Client: The target is a MoaD/ThiS family protein from an Elusimicrobiota bacterium: MIRVLFFAQLAERAGVAEATVPHRPTPGDLLAGRREWAFVKPAGARVAVNRAWSHWDSPLADGDEVAFLPPSTAL

The starting binder is a nanobody, numbered sequentially along its chain: QVQLVESGGGLVQAGGSLRLSCAASGNISGIYNVGWYRQTPGSQRELVATILADPRNYAGNTNYVDSVKGRFTISGDNAKNTVYLQMSSLKPEDTAVYYCNLLQADFTRPKVYNYWGQGTQVTVSS

Computed backbone of the complex, before any changes:
């Protein structure tokens, strides 16, 4: 199982701030086939795995934490 | 809480160089994005350069606005919690107040926190 986190406005669009999902090989695969989360990559989200900056094709292990963050917010 | 202090601004002739520093202090942990922005009177703050940072690595994760590419370099020193902007081949249009920005992820809530420094004036004379 993978713990998934959506930060800031991504959480509102995703419908949740966090979820536990079945393991998939990469962060991109976690979102594939999930219509509610199809927006995340096109919105320019950045990926972190286990609290380190990562990539959409980085390998995932069972029990990993994957976070999606907005690309930049000047507030 | 995080505090940011910019330094290194000043008056310089066109074609000259300056190095800005953004020293961060306080509770800095996990992953964060540091950016340099600049602002002239009557305009919105504009992004200049960004660097992604985490406890492991700064390398390869920089971005620049087109008008400064090849002239400005953003870099970091994790040991000093400091990010630099090396500015070369300065032009009068680079005159602005330069601000440091830090976006930090808090994984316990989850939430992104946004911190700004006070700004440092850069004036490029012809």
């Amino acid at each position: 199982m993978i713990r998934v986190l959506f930060f800031a406005q991504l959480a509102e669009r995703a419908g949740v701030a966090e979820a536990t999902v079945p393991h998939r090989p990469t962060p991109g695969d976690l979102l594939a086939g999930r219509r509610e989360w199809a927006f995340v990559k096109p919105a320019g989200a950045r990926v972190a795995v286990n609290r380190a900056w990562s990539h959409w094709d980085s390998p995932l292990a069972d029990g990993d934490e994957v976070a999606f963050l907005p690309p930049s917010t000047a507030l | 809480q995080v505090q940011l202090v910019e330094s290194g601004g000043g008056l310089v002739q066109a074609g000259g160089s300056l190095r800005l520093s953004c020293a961060a202090s306080g509770n800095i942990s996990g992953i964060y994005n540091v950016g340099w922005y600049r602002q002239t009177p009557g305009s919105q703050r504009e992004l200049v350069a960004t660097i992604l940072a985490d406890p492991r690595n700064y390398a390869g994760n920089t971005n620049y606005v087109d008008s400064v590419k090849g002239r400005f370099t953003i870099s970091g020193d994790n040991a000093k919690n400091t990010v630099y902007l090396q500015m070369s081949s300065l032009k009068p249009e680079d005159t602005a107040v330069y601000y440091c920005n830090l976006l930090q992820a808090d994984f316990t809530r989850p939430k992104v926190y946004n911190y700004w420094g006070q700004g440092t004036q850069v004036t490029v004379s012809s």

How does it sit?

Consultant: CDR1 and CDR2 gather around target W53, through the side chains of I31 and L52 and backbone hydrogen bonds from Y32 and A53. In CDR3, A105, F107, P110 and V112 surround target F7. These structures and all the binding effects are plausible predictions, not measurements.

Client: Is binding lost with L52→F, D54→Y and F107→Y?

Consultant: Yes, predicted binding declines sharply. Originally L52 meets target R46 and W53, D54 meets target A52, and F107 lies among target L5, F7, R51 and A67. The variant has no reliable pose to show which replacement hurts.

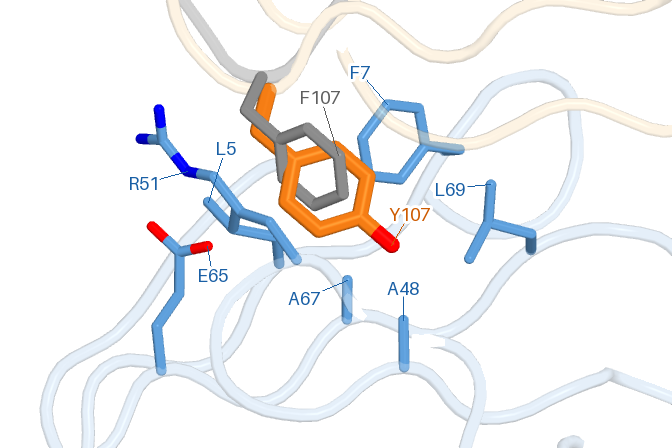
F107→Y overlaid on the parent pose near target F7 and A67, with the old side chain gray, the new orange and target residues blue. Dashes in these pictures mark polar contacts in a single prediction; a bond that most other predictions lack is treated as absent in the text.

Client: Does I31→P with F107→Y strengthen or weaken the complex?

Consultant: It greatly weakens the modelled complex, leaving no dependable pose. Proline may distort the loop where I31 touches target R51, A52, W53 and L69, or tyrosine's hydroxyl may suit F107's largely nonpolar site poorly.

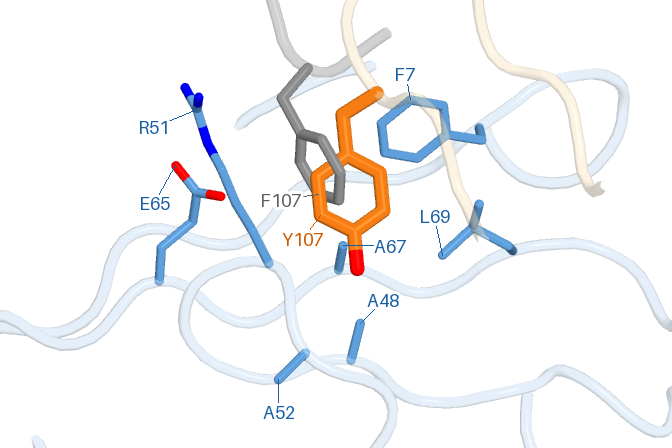
F107→Y beside target F7, R51 and A67.

Client: Would L103→H with D106→Y be a gain or a loss for binding?

Consultant: A large predicted loss. L103 rests against target S72, while D106 only grazes target F7. The variant cannot be placed reliably, and those modest contacts don't explain why.

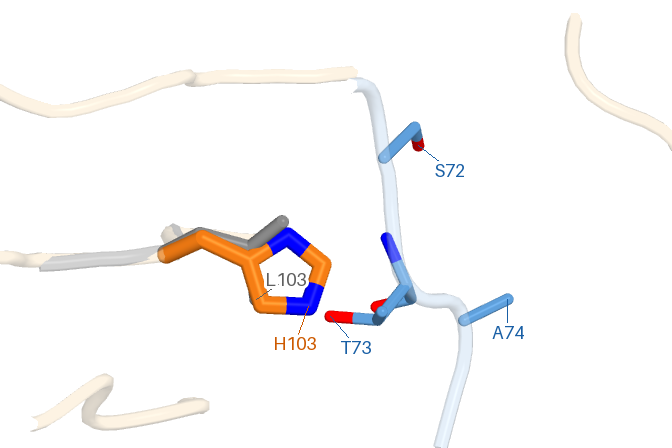
L103→H overlaid on the parent pose near target S72, T73 and A74.

Client: Is binding lost with A53→I and V112→N?

Consultant: Yes, expected binding falls steeply, with no settled pose. Isoleucine might crowd A53's backbone hydrogen bond to target W53, and asparagine puts a polar amide where V112 meets target F7.

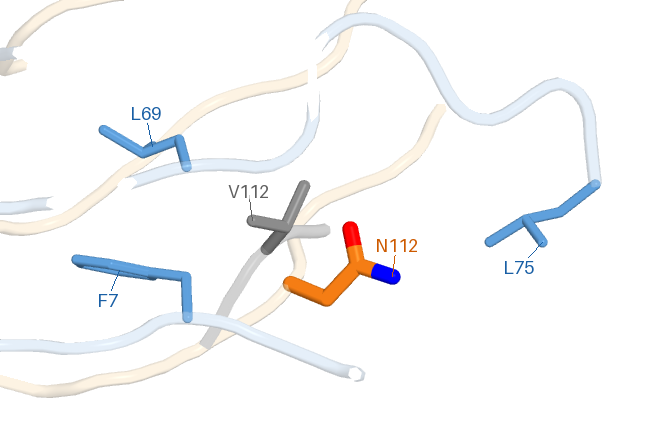
V112→N overlaid on the parent pose near target F7, L69 and L75.

Client: Do Y32→F and L52→M strengthen or weaken the complex?

Consultant: They do neither in the prediction, so the parent sequence stays. F32 keeps the backbone hydrogen bond to target W53, which needs no hydroxyl, and M52 covers target R46 and W53 as leucine does.

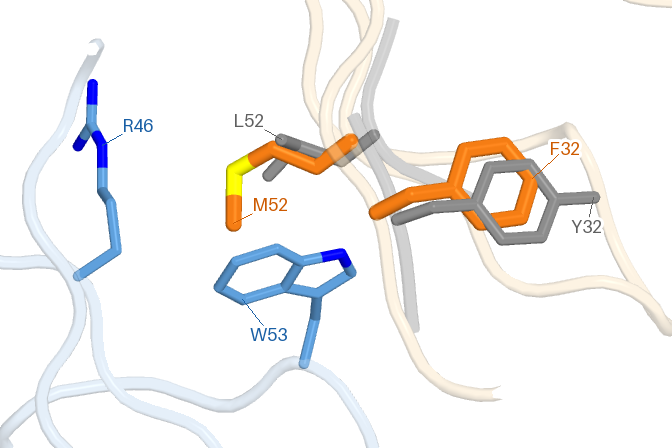
Y32→F and L52→M beside target R46 and W53.

Client: Would P110→G with K111→G be a gain or a loss?

Consultant: A heavy computed loss, without a trustworthy pose. P110 contacts target F7 and A17, and K111 brushes that F7. Consecutive glycines remove side-chain surface and probably loosen CDR3.

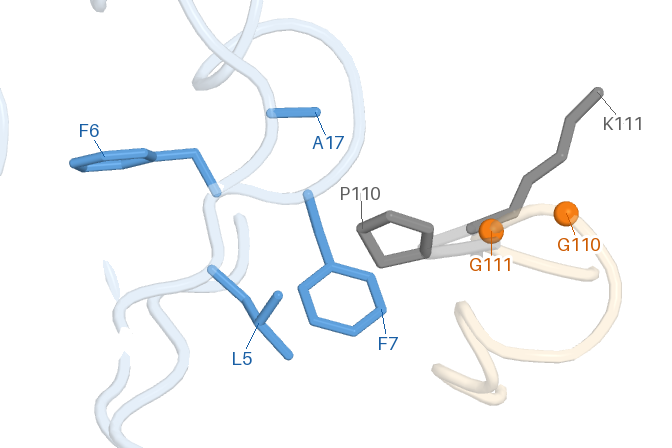
P110→G and K111→G overlaid on the parent pose near target F7 and A17.

Client: Is binding lost with A53→V, P110→D and K111→Y?

Consultant: Yes, predicted binding drops severely, and no clear pose emerges. Aspartate brings charge to proline's nonpolar contact with target F7 and A17, but valine could also disturb the bond to target W53. The cause is unresolved.

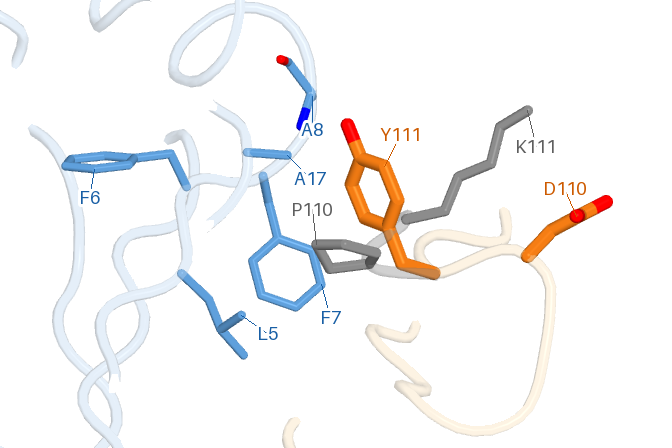
P110→D and K111→Y overlaid on the parent pose near target L5, F7 and A17.

Client: Does D54→F strengthen or weaken the complex?

Consultant: It strengthens the modelled complex and enters the parent sequence. D54 touches target A52, yet F54 finds no lasting contact. Instead the binder shifts: Y32 settles against target R46, W53 and L69, while I31 eases off target R51, A52 and W53. The benefit seems indirect.

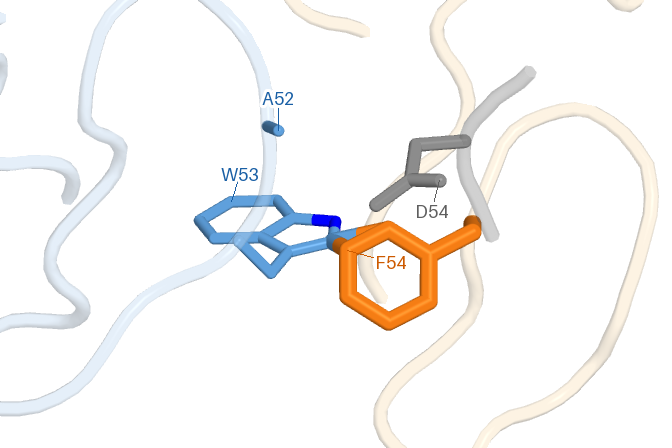
D54→F beside target A52 and W53.

Client: Would F107→G be a gain or a loss?

Consultant: A large predicted loss, leaving the pose uncertain. The parent's ring lies among target F7, A48, R51, A67 and L69. Glycine leaves that space empty, and as the only replacement it suggests F107 is an anchor.

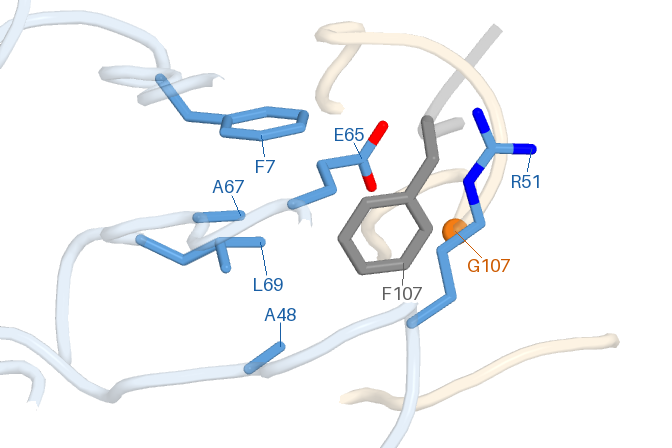
F107→G overlaid on the parent pose near target F7, A48 and A67.

Client: Is binding lost with A53→R and V112→F?

Consultant: Yes, computed binding declines greatly. In this parent A53 has no persistent contact, and V112 touches target F7. Both replacements add bulk, but without a credible pose neither can be singled out.

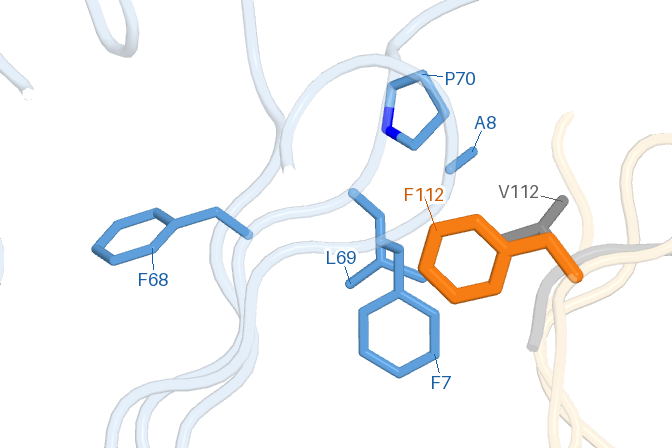
V112→F overlaid on the parent pose near target F7, A8 and L69.

Client: Does N33→T strengthen or weaken the complex?

Consultant: Neither, as predicted, and it is not kept. N33's hydrogen bond to the backbone of target P71 disappears, and Y32 trades its packing for a backbone hydrogen bond to target W53. With I31 returning to that tryptophan, the changes may cancel.

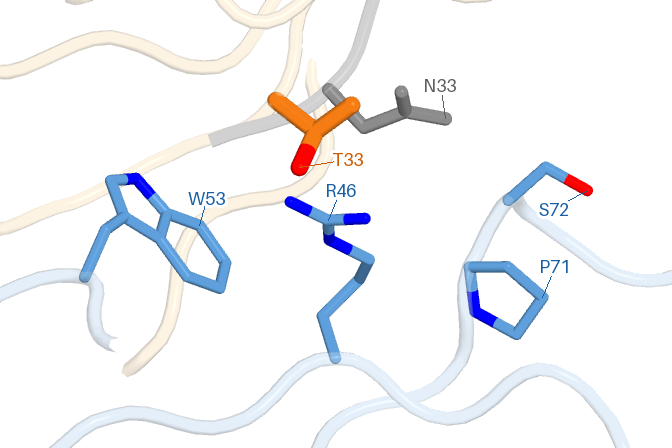
N33→T beside target W53 and P71.

Client: Would L52→R with D106→E be a gain or a loss?

Consultant: A major expected loss, with no convincing pose. L52 lies against target R46, so arginine would plausibly be repelled. The replacement at 106, on the fringe of target F7, preserves charge but could still contribute.

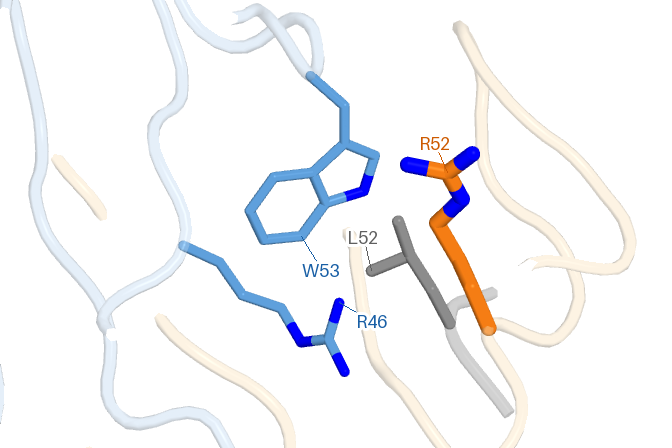
L52→R overlaid on the parent pose near target R46 and W53.

Client: Is binding lost with P110→R?

Consultant: Yes, predicted binding declines. Arginine exchanges proline's contact with target F7 for target L5 and A17 and a salt bridge to E18, but approaches the like-charged target R3. The binder also shifts, undoing Y32's packing. Those costs may outweigh the bridge.

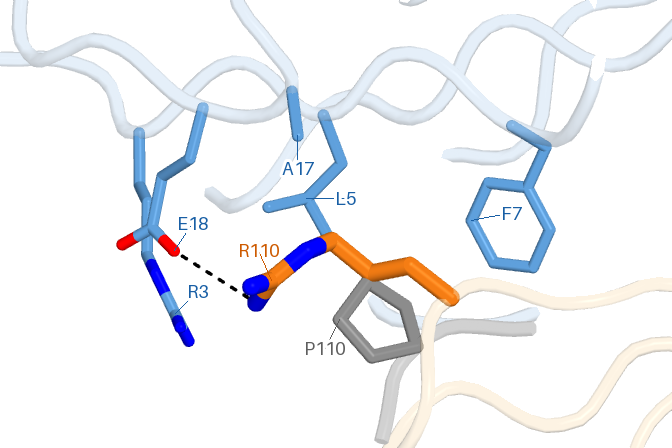
P110→R beside target R3, L5 and E18.

Client: Do N33→Y, L52→D and V112→F strengthen or weaken the complex?

Consultant: They greatly strengthen the modelled complex, and all join the parent sequence. In a shifted pose, Y33 leans on target S72 instead of bonding to target P71. D52 turns simple packing on target R46 into a salt bridge and hydrogen bonds to target S72. F112 reaches beyond target F7 to A8, L69, P70 and L75. Charge pairing and wider nonpolar coverage probably both help, though the credit cannot be divided.

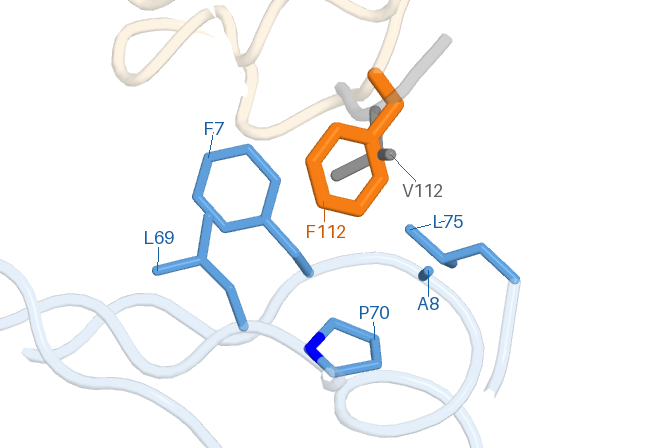
V112→F beside target F7, A8, L69, P70 and L75.

Client: Would Y32→F now be a gain or a loss?

Consultant: A predicted loss. The ring still meets target W53, L69 and L75, but gives up target R46 and a hydrogen bond to the backbone of target P70. The hydroxyl apparently matters in this pose, unlike the starting one.

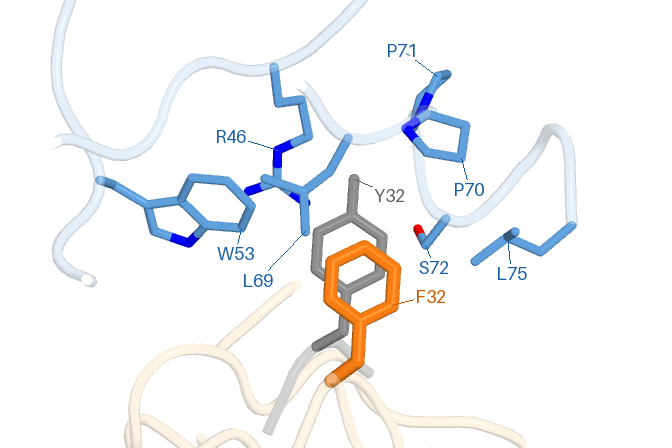
Y32→F beside target R46, W53 and P70.

Client: Is binding lost with F54→E, T108→Q and F112→H?

Consultant: Yes, computed binding falls sharply. E54 gains a salt bridge to target R46 but forfeits the packing F54 now makes on target R46 and W53. H112 keeps only target A8 from its patch, and position 108 stays peripheral. Lost hydrophobic contact is the likely cause.

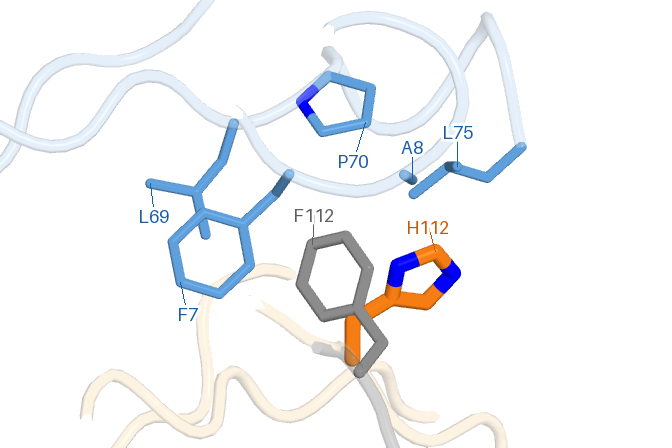
F112→H beside target F7, A8 and L69.

Client: Does I31→L with P110→R strengthen or weaken the complex?

Consultant: It strengthens the predicted complex, and both are kept. Where I31 skims target W53, L31 engages target R51, A52 and W53. R110 retains proline's contacts and adds target F6, a backbone hydrogen bond with target A8 and the salt bridge to target E18. As the pose shifts, Y33 takes over from Y32 at target W53 and P70. Arginine's different showing could reflect L31 or the changed parent.

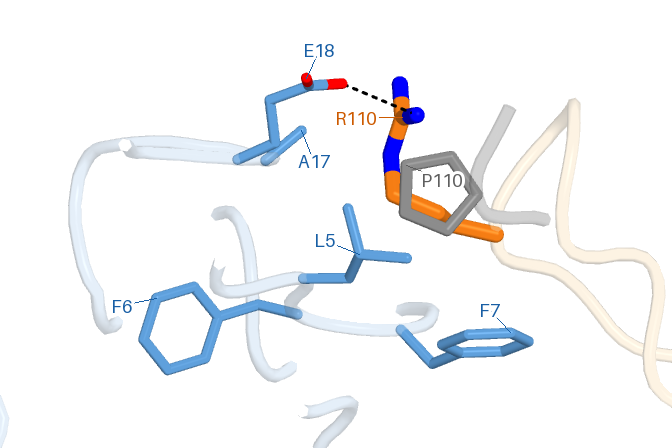
P110→R beside target F6, F7 and E18.

Client: Which design is best overall?

Consultant: That last variant, predicted to bind far better than the start, carries I31→L, N33→Y, L52→D, D54→F, P110→R and V112→F: QVQLVESGGGLVQAGGSLRLSCAASGNISGLYYVGWYRQTPGSQRELVATIDAFPRNYAGNTNYVDSVKGRFTISGDNAKNTVYLQMSSLKPEDTAVYYCNLLQADFTRRKFYNYWGQGTQVTVSS

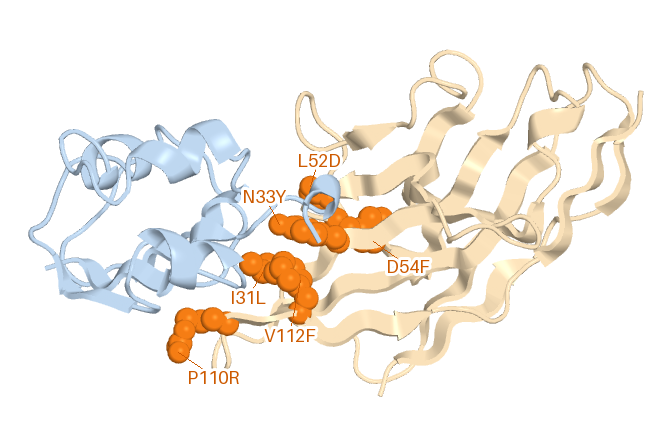
The whole final complex, with the target pale blue, the binder pale orange and the replaced side chains as orange spheres.

Client: What does this target want from a binder?

Consultant: The predictions favor phenylalanines at binder positions 107 and 112, covering the nonpolar surface from target L5 and F7 to L69 and L75. Around target W53 they favor leucine at 31 and tyrosines at 32 and 33, one bonding to the target's backbone. Phenylalanine at 54 appears to help through the pose.

They also favor aspartate at 52 facing target R46 and S72, and arginine at 110 facing target E18, though both succeed only alongside other replacements. They disfavor removing the ring at 107 and, less certainly, positive charge at 52, polar residues at 112 and paired glycines in CDR3. A new salt bridge is not expected to be enough when nonpolar packing is lost with it.